# Sequence changes in a nanobody designed against a schistosome fatty acid-binding protein

The target was the 14 kDa fatty acid-binding protein of the blood fluke Schistosoma mansoni.

Target sequence: MSSFLGKWKLSESHNFDAVMSKLGVSWATRQIGNTVTPTVTFTMDGDKMTMLTESTFKNLSCTFKFGEEFDEKTSDGRNVKSVVEKNSESKLTQTQVDPKNTTVIVREVDGDTMKTTVTVGDVTAIRNYKRLS

Starting nanobody (VHH) sequence: EVQLVESGGGVVQPGGSLRLSCAASGFTFRSYLMSWVRQAPGKGPEWVSSILDGGDSTYYADSVKGRFTISRDNSKNTLYLQMNSLRPEDTALYYCAREDVFRVDDESKSSQGTLVTVSS

This is the structural model for those sequences.
């Protein structure tokens, strides 16, 4: 868990337009999404992790216990049921379920790089972050 | 009925300026993200700029950043695009589009467009 803690800035994004399109995001809003470079901050308080996502488009926060389902509003406006599983001290898998789609987000830390994949159906985006702190 | 009616297009020399307007009716304008889109002859649509419902946040394509300014007047239900330092590659049909911030199964509303021609 300590490997995730801190602040991360988006540094690479591949195929994110295709994932957003699969999720029903409008063409113009996808252009905004392809342009913004959010930061993600992970903190822990006891057994709860908070993930804070900040950008010039939207700021979102969620707090969860590993393995326990929670409600989440995504940046594209979906209300989803989410669960985050701890695969290892450096790997998390988040599953988001809405009536139309299941989105799987895998986050893996290697030093100062957090590799993130976002998969919806047969479409996968790669969104990699660099540690800021 | 949602309507978007734009004006302000025309012919201008390189380096010139134009201001486009998009008059909106039939919906609560101040609640919607709005965008400008352009389509040059023989090319697909190109996103130009977007502005959030409150007017505080604006976004631009790299090709227009620093030259174009999107704005809105929610009291007049009007969207604007100030275009400065115009170049021949800015020649296109320009139109506005309404974008919902929620999941989009419905289509964004757009205008018929106004033609901008930048030529020497």
């Amino acid at each position: 868990m300590s490997s995730f803690l801190g602040k991360w800035k988006l540094s690479e994004s591949h195929n994110f337009d295709a994932v957003m399109s699969k999720l029903g995001v409008s063409w113009a809003t996808r252009q905004i999404g392809n342009t913004v470079t959010p930061t993600v901050t992970f903190t822990m308080d006891g057994d709860k992790m908070t993930m804070l996502t900040e950008s010039t488009f939207k700021n979102l926060s969620c707090t969860f216990k590993f393995g326990e389902e929670f409600d989440e509003k995504t940046s594209d406006g979906r209300n989803v049921k989410s669960v985050v599983e701890k695969n290892s001290e450096s790997k998390l898998t988040q599953t988001q379920v809405d009536p139309k789609n299941t989105t799987v987000i895998v986050r893996e830390v290697d030093g100062d790089t957090m590799k993130t994949t976002v998969t919806v159906g047969d479409v996968t985006a790669i969104r990699n972050y660099k540690r800021l702190s | 009925e949602v309507q978007l009616v734009e004006s302000g297009g025309g012919v201008v020399q390189p380096g010139g300026s134009l201001r486009l307007s998009c008059a909106a009716s039939g919906f609560t304008f101040r609640s919607y993200l709005m965008s400008w889109v352009r389509q040059a002859p023989g090319k697909g649509p190109e996103w130009v700029s977007s502005i959030l419902d409150g007017g505080d946040s604006t976004y631009y394509a790299d090709s227009v950043k620093g030259r174009f300014t999107i704005s809105r007047d929610n009291s007049k239900n009007t969207l604007y695009l100030q275009m400065n330092s115009l170049r021949p590659e800015d020649t296109a049909l320009y139109y506005c589009a309404r974008e919902d911030v929620f999941r989009v199964d419905d289509e964004s509303k757009s205008s018929q467009g106004t033609l901008v021609t930048v030529s020497s």

The site combined a helical stretch of the target, including Trp27, Ala28, Thr29 and Ile32, with loops bearing Gly24, Ser26, Val36 and Thr56 to Lys58, and a segment from Ser75 to Arg78. Numbering is sequential along each chain and follows no antibody scheme. All structures and binding outcomes were computed, and none was measured in the laboratory.

Each variant was built on and compared with the best design at that point, called the template.

## 1. Positions 50, 59, 103 and 105

With serine 50 to tryptophan, tyrosine 59 to serine, arginine 103 to leucine and aspartate 105 to arginine, predicted affinity fell sharply. The variant could not be placed reliably on the target. In the template, binder Ser50 lay against target Ile32, Tyr59 covered target Ile32, Val36, Thr56 and Phe57, and Asp105 formed a salt bridge with target Lys100. Crowding, loss of the tyrosine ring and charge reversal were all plausible causes, but could not be separated.

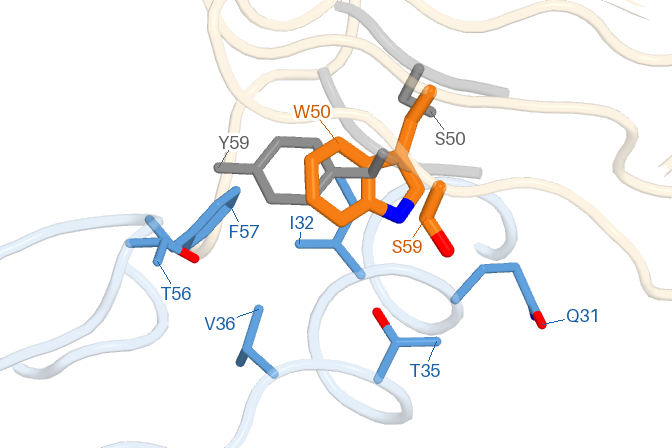
Tyrosine 59 to serine and serine 50 to tryptophan, with old side chains gray, new ones orange, and target residues, including Ile32, Thr56 and Phe57, blue. Throughout, dashed lines are the polar contacts of just the one model drawn; some don't hold up in repeat predictions, and the text doesn't count them.

## 2. Positions 104 and 108

For the binder carrying valine 104 to proline and serine 108 to methionine, predicted association was favored over the template. Binder Val104 had only grazed target Gly24, whereas Pro104 rested against target Trp27 in a shifted pose. Proline stiffens loops and pairs well with aromatic rings, but its contribution was not isolated from that of Met108, which made no persistent contact. Both changes were carried forward.

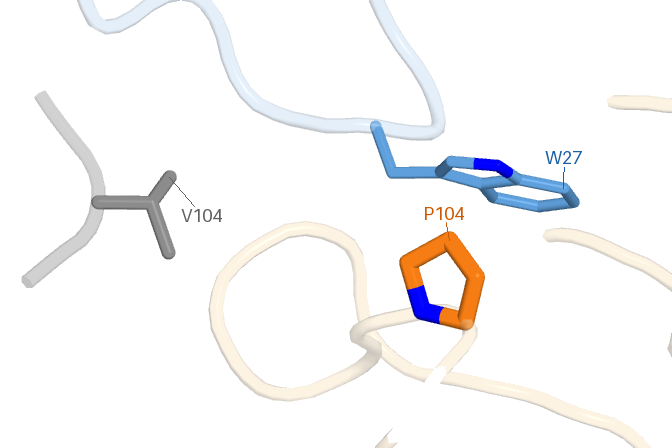
Valine 104 to proline beside target Trp27, with the old binder superposed on the new pose.

## 3. Position 106

As for aspartate 106 to serine, the binder was predicted to bind worse. Neither residue engaged the target steadily, suggesting an indirect effect. Binder Pro104 left target Trp27 and Tyr59 lost its packing against target Phe57. New hydrogen bonds, including one from binder Arg103 to the target Gly24 backbone, apparently did not compensate.

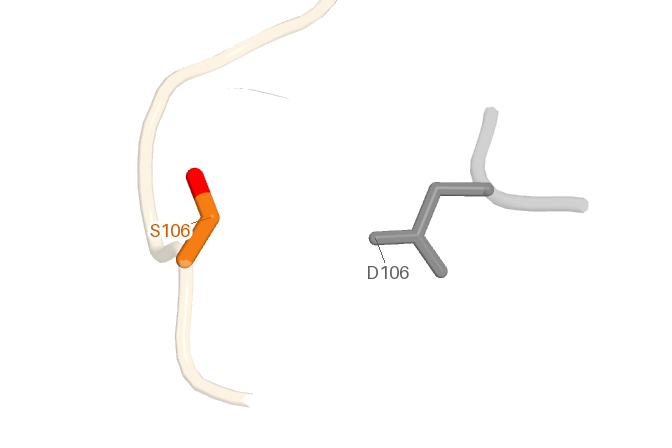
Aspartate 106 to serine, with the old binder superposed on the new pose and no target residue near enough to draw.

## 4. Positions 31, 57, 103 and 106

With serine 31 to aspartate, serine 57 to asparagine, arginine 103 to lysine and aspartate 106 to serine, computed affinity stayed about level, and the template was retained. Among the new residues, only Asn57 reached the target, hydrogen bonding to the Thr56 backbone. Binder Glu99 meanwhile lost its hydrogen bonds to target Ser26 and Thr29, so gains and losses may have cancelled.

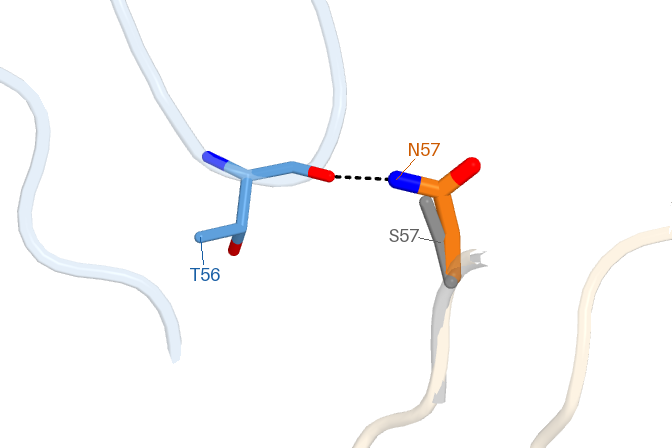
Serine 57 to asparagine beside target Thr56.

## 5. Position 30

For the binder carrying arginine 30 to serine, modelled association was on par with the template, and the change was not kept. Neither side chain made lasting contact with the target, which probably explained why the positive charge was dispensable.

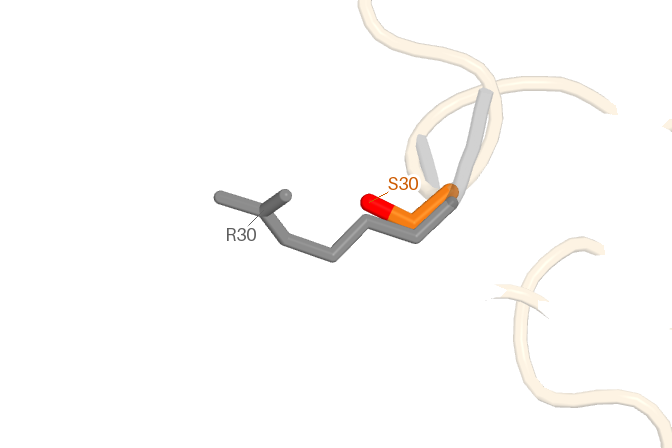
Arginine 30 to serine, with no target residue near enough to draw.

## 6. Position 99

As for glutamate 99 to tyrosine, the binder ended up with weaker predicted binding. Glu99 had hydrogen bonded to target Ser26 and Thr29, whose hydroxyl groups suit a carboxylate. Tyr99 instead leaned on target Trp27 and Ala28, the pose moved, and binder Phe102 and Pro104 both lost Trp27. The ring thus appeared to cost polar contacts while merely replacing existing packing.

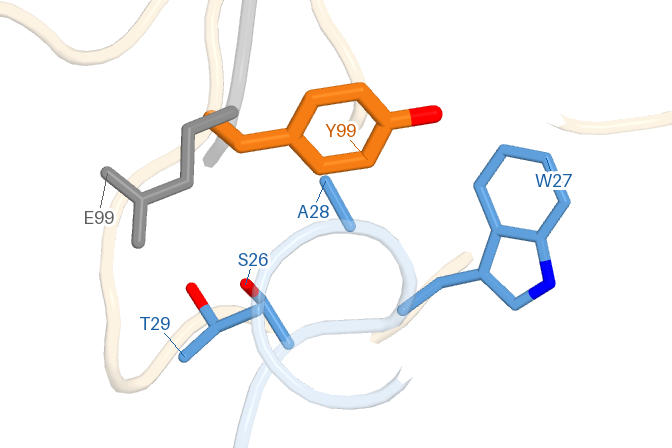
Glutamate 99 to tyrosine beside target Ser26, Trp27, Ala28 and Thr29.

## 7. Positions 57 and 103

With serine 57 to asparagine and arginine 103 to lysine, predicted affinity was essentially flat, and neither change was adopted. Binder Asn57 again bonded to the target Thr56 backbone, while position 103 had no steady partner. Binder Glu99 kept its hydrogen bonds this time, suggesting that the asparagine added little even when they were intact.

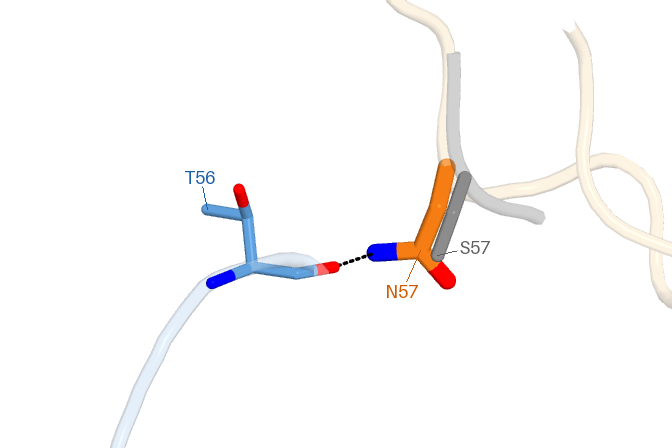
Serine 57 to asparagine, shown with target Thr56.

## 8. Position 102

For the binder carrying phenylalanine 102 to tyrosine, computed association was disfavored relative to the template. Phe102 had lain against target Trp27, but Tyr102 settled on target Gly77 and Arg78 and hydrogen bonded to their backbone. In the altered pose, binder Pro104 also left Trp27, and Glu99 lost its bond to target Thr29. The added hydroxyl may have drawn the loop toward polar partners at the expense of more useful contacts.

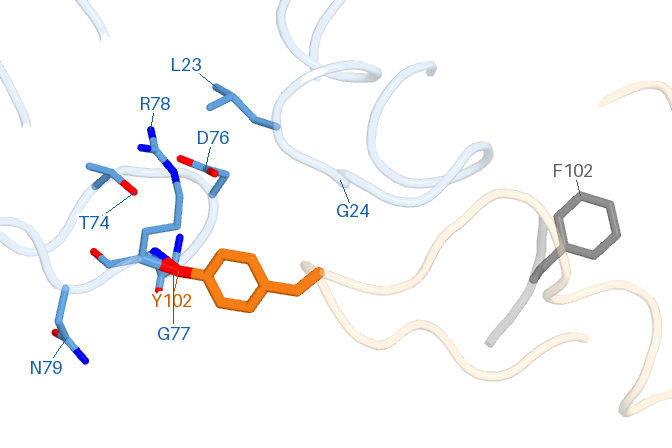
Phenylalanine 102 to tyrosine near target Asp76, Gly77 and Arg78, with the old binder superposed on the new pose.

## 9. Position 33

As for leucine 33 to tryptophan, the binder was expected to bind far worse. Leu33 had lightly brushed target Ala28, Thr29 and Ile32. Trp33 pressed against target Ile32 and Phe57, while binder Tyr59 lost its packing with target Thr56. The indole may have been too bulky for the space between helix and loop, although the contacts alone did not explain so large a loss.

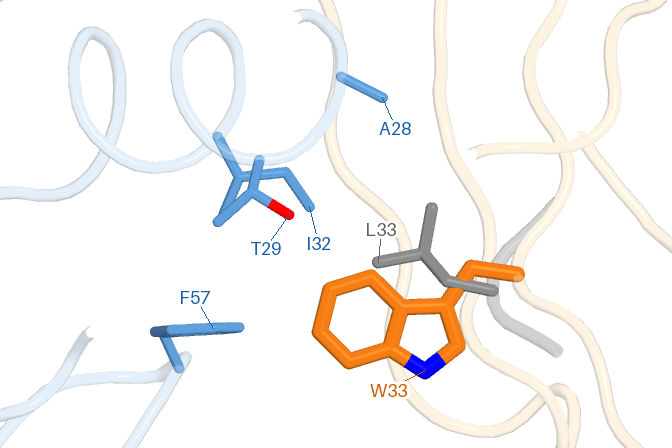
Leucine 33 to tryptophan among target Ala28, Thr29, Ile32 and Phe57.

## 10. Position 57

With serine 57 to asparagine alone, modelled affinity hardly moved, and the template stood. The longer amide side chain turned a glancing contact with target Thr56 into a hydrogen bond to its backbone. Such a bond may gain little if it simply replaces one with water.

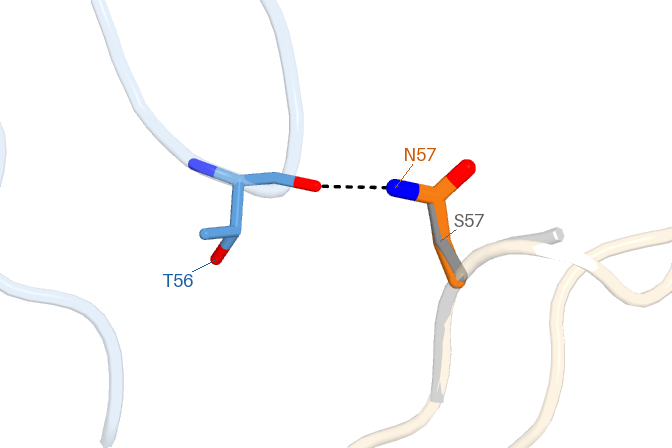
The single change of serine 57 to asparagine, next to target Thr56.

## 11. Positions 31, 100, 105 and 106

For the binder carrying serine 31 to aspartate, aspartate 100 to lysine, aspartate 105 to glycine and aspartate 106 to serine, predicted association was favored over the template. None of the replaced residues had held a steady contact in that template. Gly105 now formed a backbone-to-backbone hydrogen bond with target Gly24, and Ser106 grazed target Ser26, while binder Asp31 and Lys100 remained unengaged. Binder Phe102 moved to target Lys58, and both it and Pro104 left target Trp27.

Glycine's flexibility and the loop's reduced negative charge may have allowed a better fit, but no change could be credited alone. All four were carried forward, including Ser106, which had been unfavorable by itself.

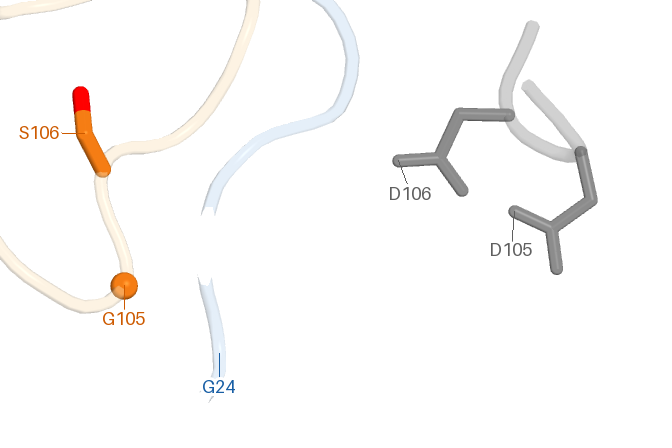
Aspartate 105 to glycine and aspartate 106 to serine near target Gly24, with the old binder superposed on the new pose.

## 12. Positions 50 and 59

As for serine 50 to valine with tyrosine 59 to phenylalanine, predicted binding ended up far worse. Val50 met target Ile32 as serine had, and Phe59 kept much of the tyrosine's packing, but lost target Phe57 and the hydrogen bond to the Thr56 backbone. The pose shifted, and binder Glu99 lost contacts with target Ala28 and the Thr29 backbone. The tyrosine hydroxyl may have held the binder in register, although the branched valine could also have displaced it.

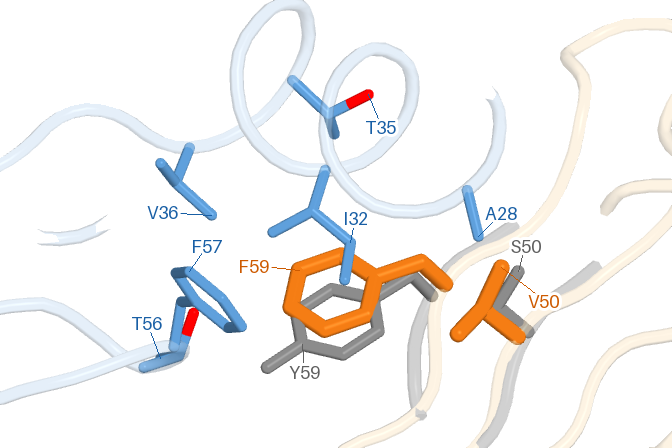
Tyrosine 59 to phenylalanine and serine 50 to valine near target Ile32, Val36, Thr56 and Phe57.

## 13. Position 53

With aspartate 53 to proline, predicted affinity rose slightly, and the change entered the template. Neither residue touched the target consistently, so contacts did not explain the gain. Proline may have steadied the loop beside binder Leu52, which had faced target Phe57 in the starting design.

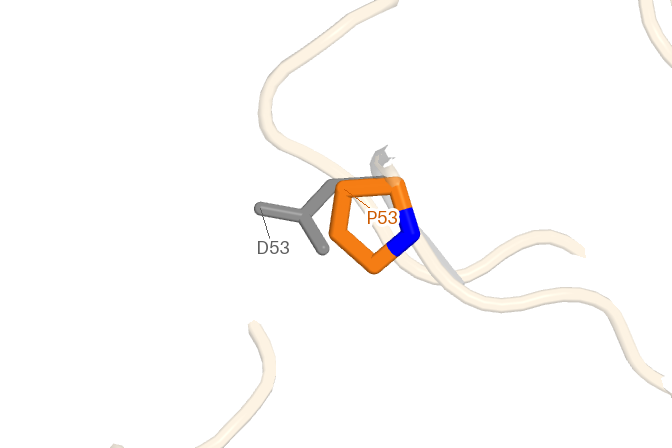
Aspartate 53 to proline, with no target residue near enough to draw.

## 14. Positions 33, 59, 101 and 104

For the binder carrying leucine 33 to threonine, tyrosine 59 to valine, valine 101 to tryptophan and proline 104 to isoleucine, modelled association was less favorable than for the template. Thr33 lost target Ile32, and Trp101 gave up valine's contact with target Phe57. Val59 retained nonpolar contacts but lacked tyrosine's hydrogen bonds to target Thr56 and Phe57. As the pose shifted, position 104 moved from target Gly77 and Arg78 to Gly24. A looser fit around Ile32 and Phe57 was a likely cause, though not traceable to one change.

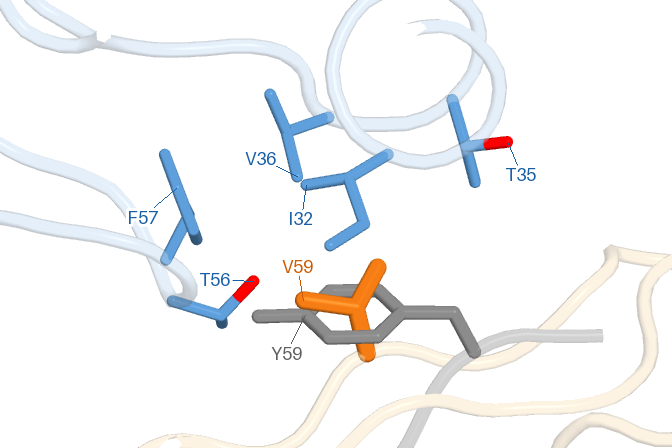
Tyrosine 59 to valine among target Ile32, Thr35, Val36, Thr56 and Phe57.

## 15. Positions 105 and 108

As for glycine 105 to aspartate with methionine 108 to aspartate, the binder was computed to bind worse. The pose changed, and position 105 lost its backbone bond to target Gly24. Met108, initially without a partner, had by now come to rest on target Trp27, whereas Asp108 only skimmed target Ser26. Either change could have been responsible, since aspartate has neither glycine's backbone freedom nor methionine's nonpolar surface.

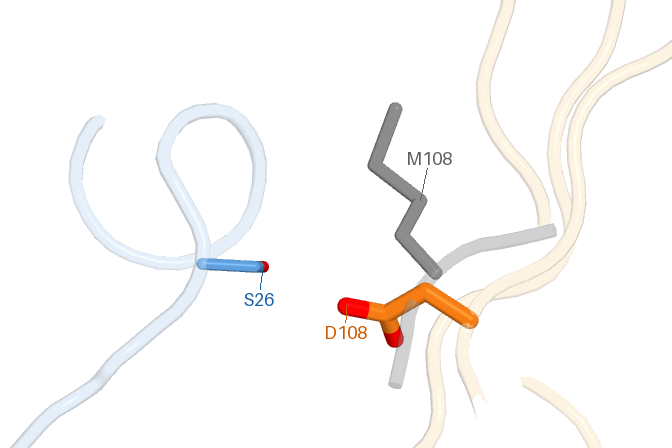
Methionine 108 to aspartate near target Ser26, with the old binder superposed on the new pose.

## 16. Positions 30, 57, 101 and 103

With arginine 30 to serine, serine 57 to arginine, valine 101 to proline and arginine 103 to glutamate, expected affinity was about unchanged, and the template was kept. Binder Ser57 already bonded to the target Thr56 backbone, and Arg57 added packing there and a bond to the target Ser55 backbone. Pro101 lost target Phe57, possibly offsetting this. Position 30 stayed out of contact, and position 103 only brushed target Asp76 with either charge.

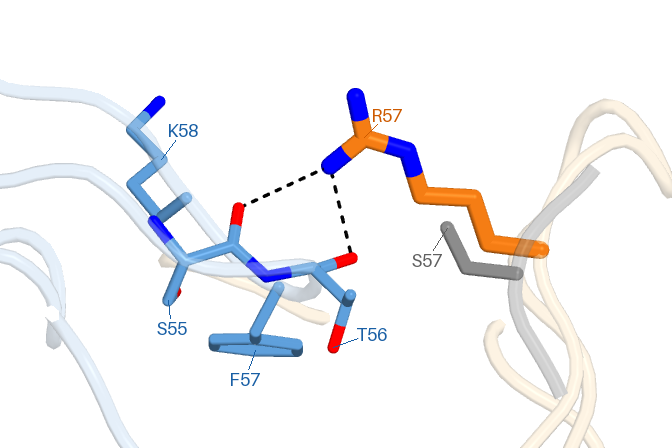
Serine 57 to arginine beside target Ser55, Thr56, Phe57 and Lys58.

## The resulting design

The best design was variant 13, which had a confidently modelled interface and was predicted to bind far better than the start. It carried serine 31 to aspartate, aspartate 53 to proline, aspartate 100 to lysine, valine 104 to proline, aspartate 105 to glycine, aspartate 106 to serine and serine 108 to methionine.

Final sequence: EVQLVESGGGVVQPGGSLRLSCAASGFTFRDYLMSWVRQAPGKGPEWVSSILPGGDSTYYADSVKGRFTISRDNSKNTLYLQMNSLRPEDTALYYCAREKVFRPGSEMKSSQGTLVTVSS

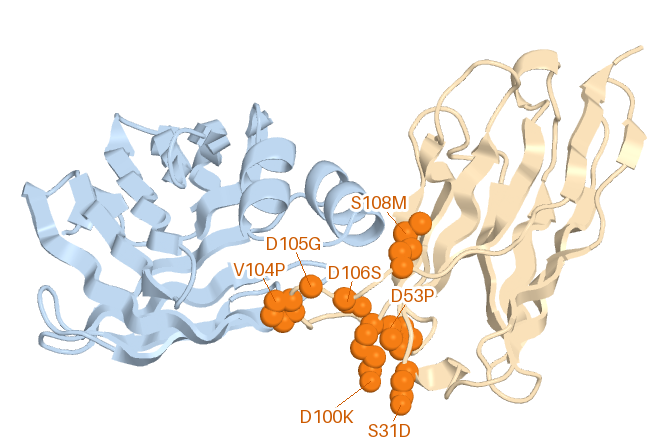
The final complex, with the target pale blue, the binder pale orange and side chains that differ from the start as orange spheres.

## What the predictions favored

The predictions favored close nonpolar coverage of target Trp27, Ile32 and Phe57, bordered by hydrogen bonds. Binder Val37, Trp47 and Met108 covered Trp27, the medium-sized Leu33 and small Ser50 met Ile32, and Leu52, Val101 and Phe102 surrounded Phe57. Tyrosine suited binder position 59, offering a ring for target Ile32 and Val36 and a hydroxyl for the Thr56 loop. Glutamate suited position 99, opposite target Ser26 and Thr29. In the binder's long loop, the favored combination included a rigid Pro104 against target Gly77 and Arg78 and a flexible Gly105 bonded to target Gly24.

Binder positions 30, 57 and 103 tolerated polar substitutions without predicted benefit. The predictions argued against tryptophan at 33 and tyrosine at 99 or 102. On the evidence of combined changes only, they also argued against replacing Tyr59, enlarging Ser50, or placing aspartate at both 105 and 108.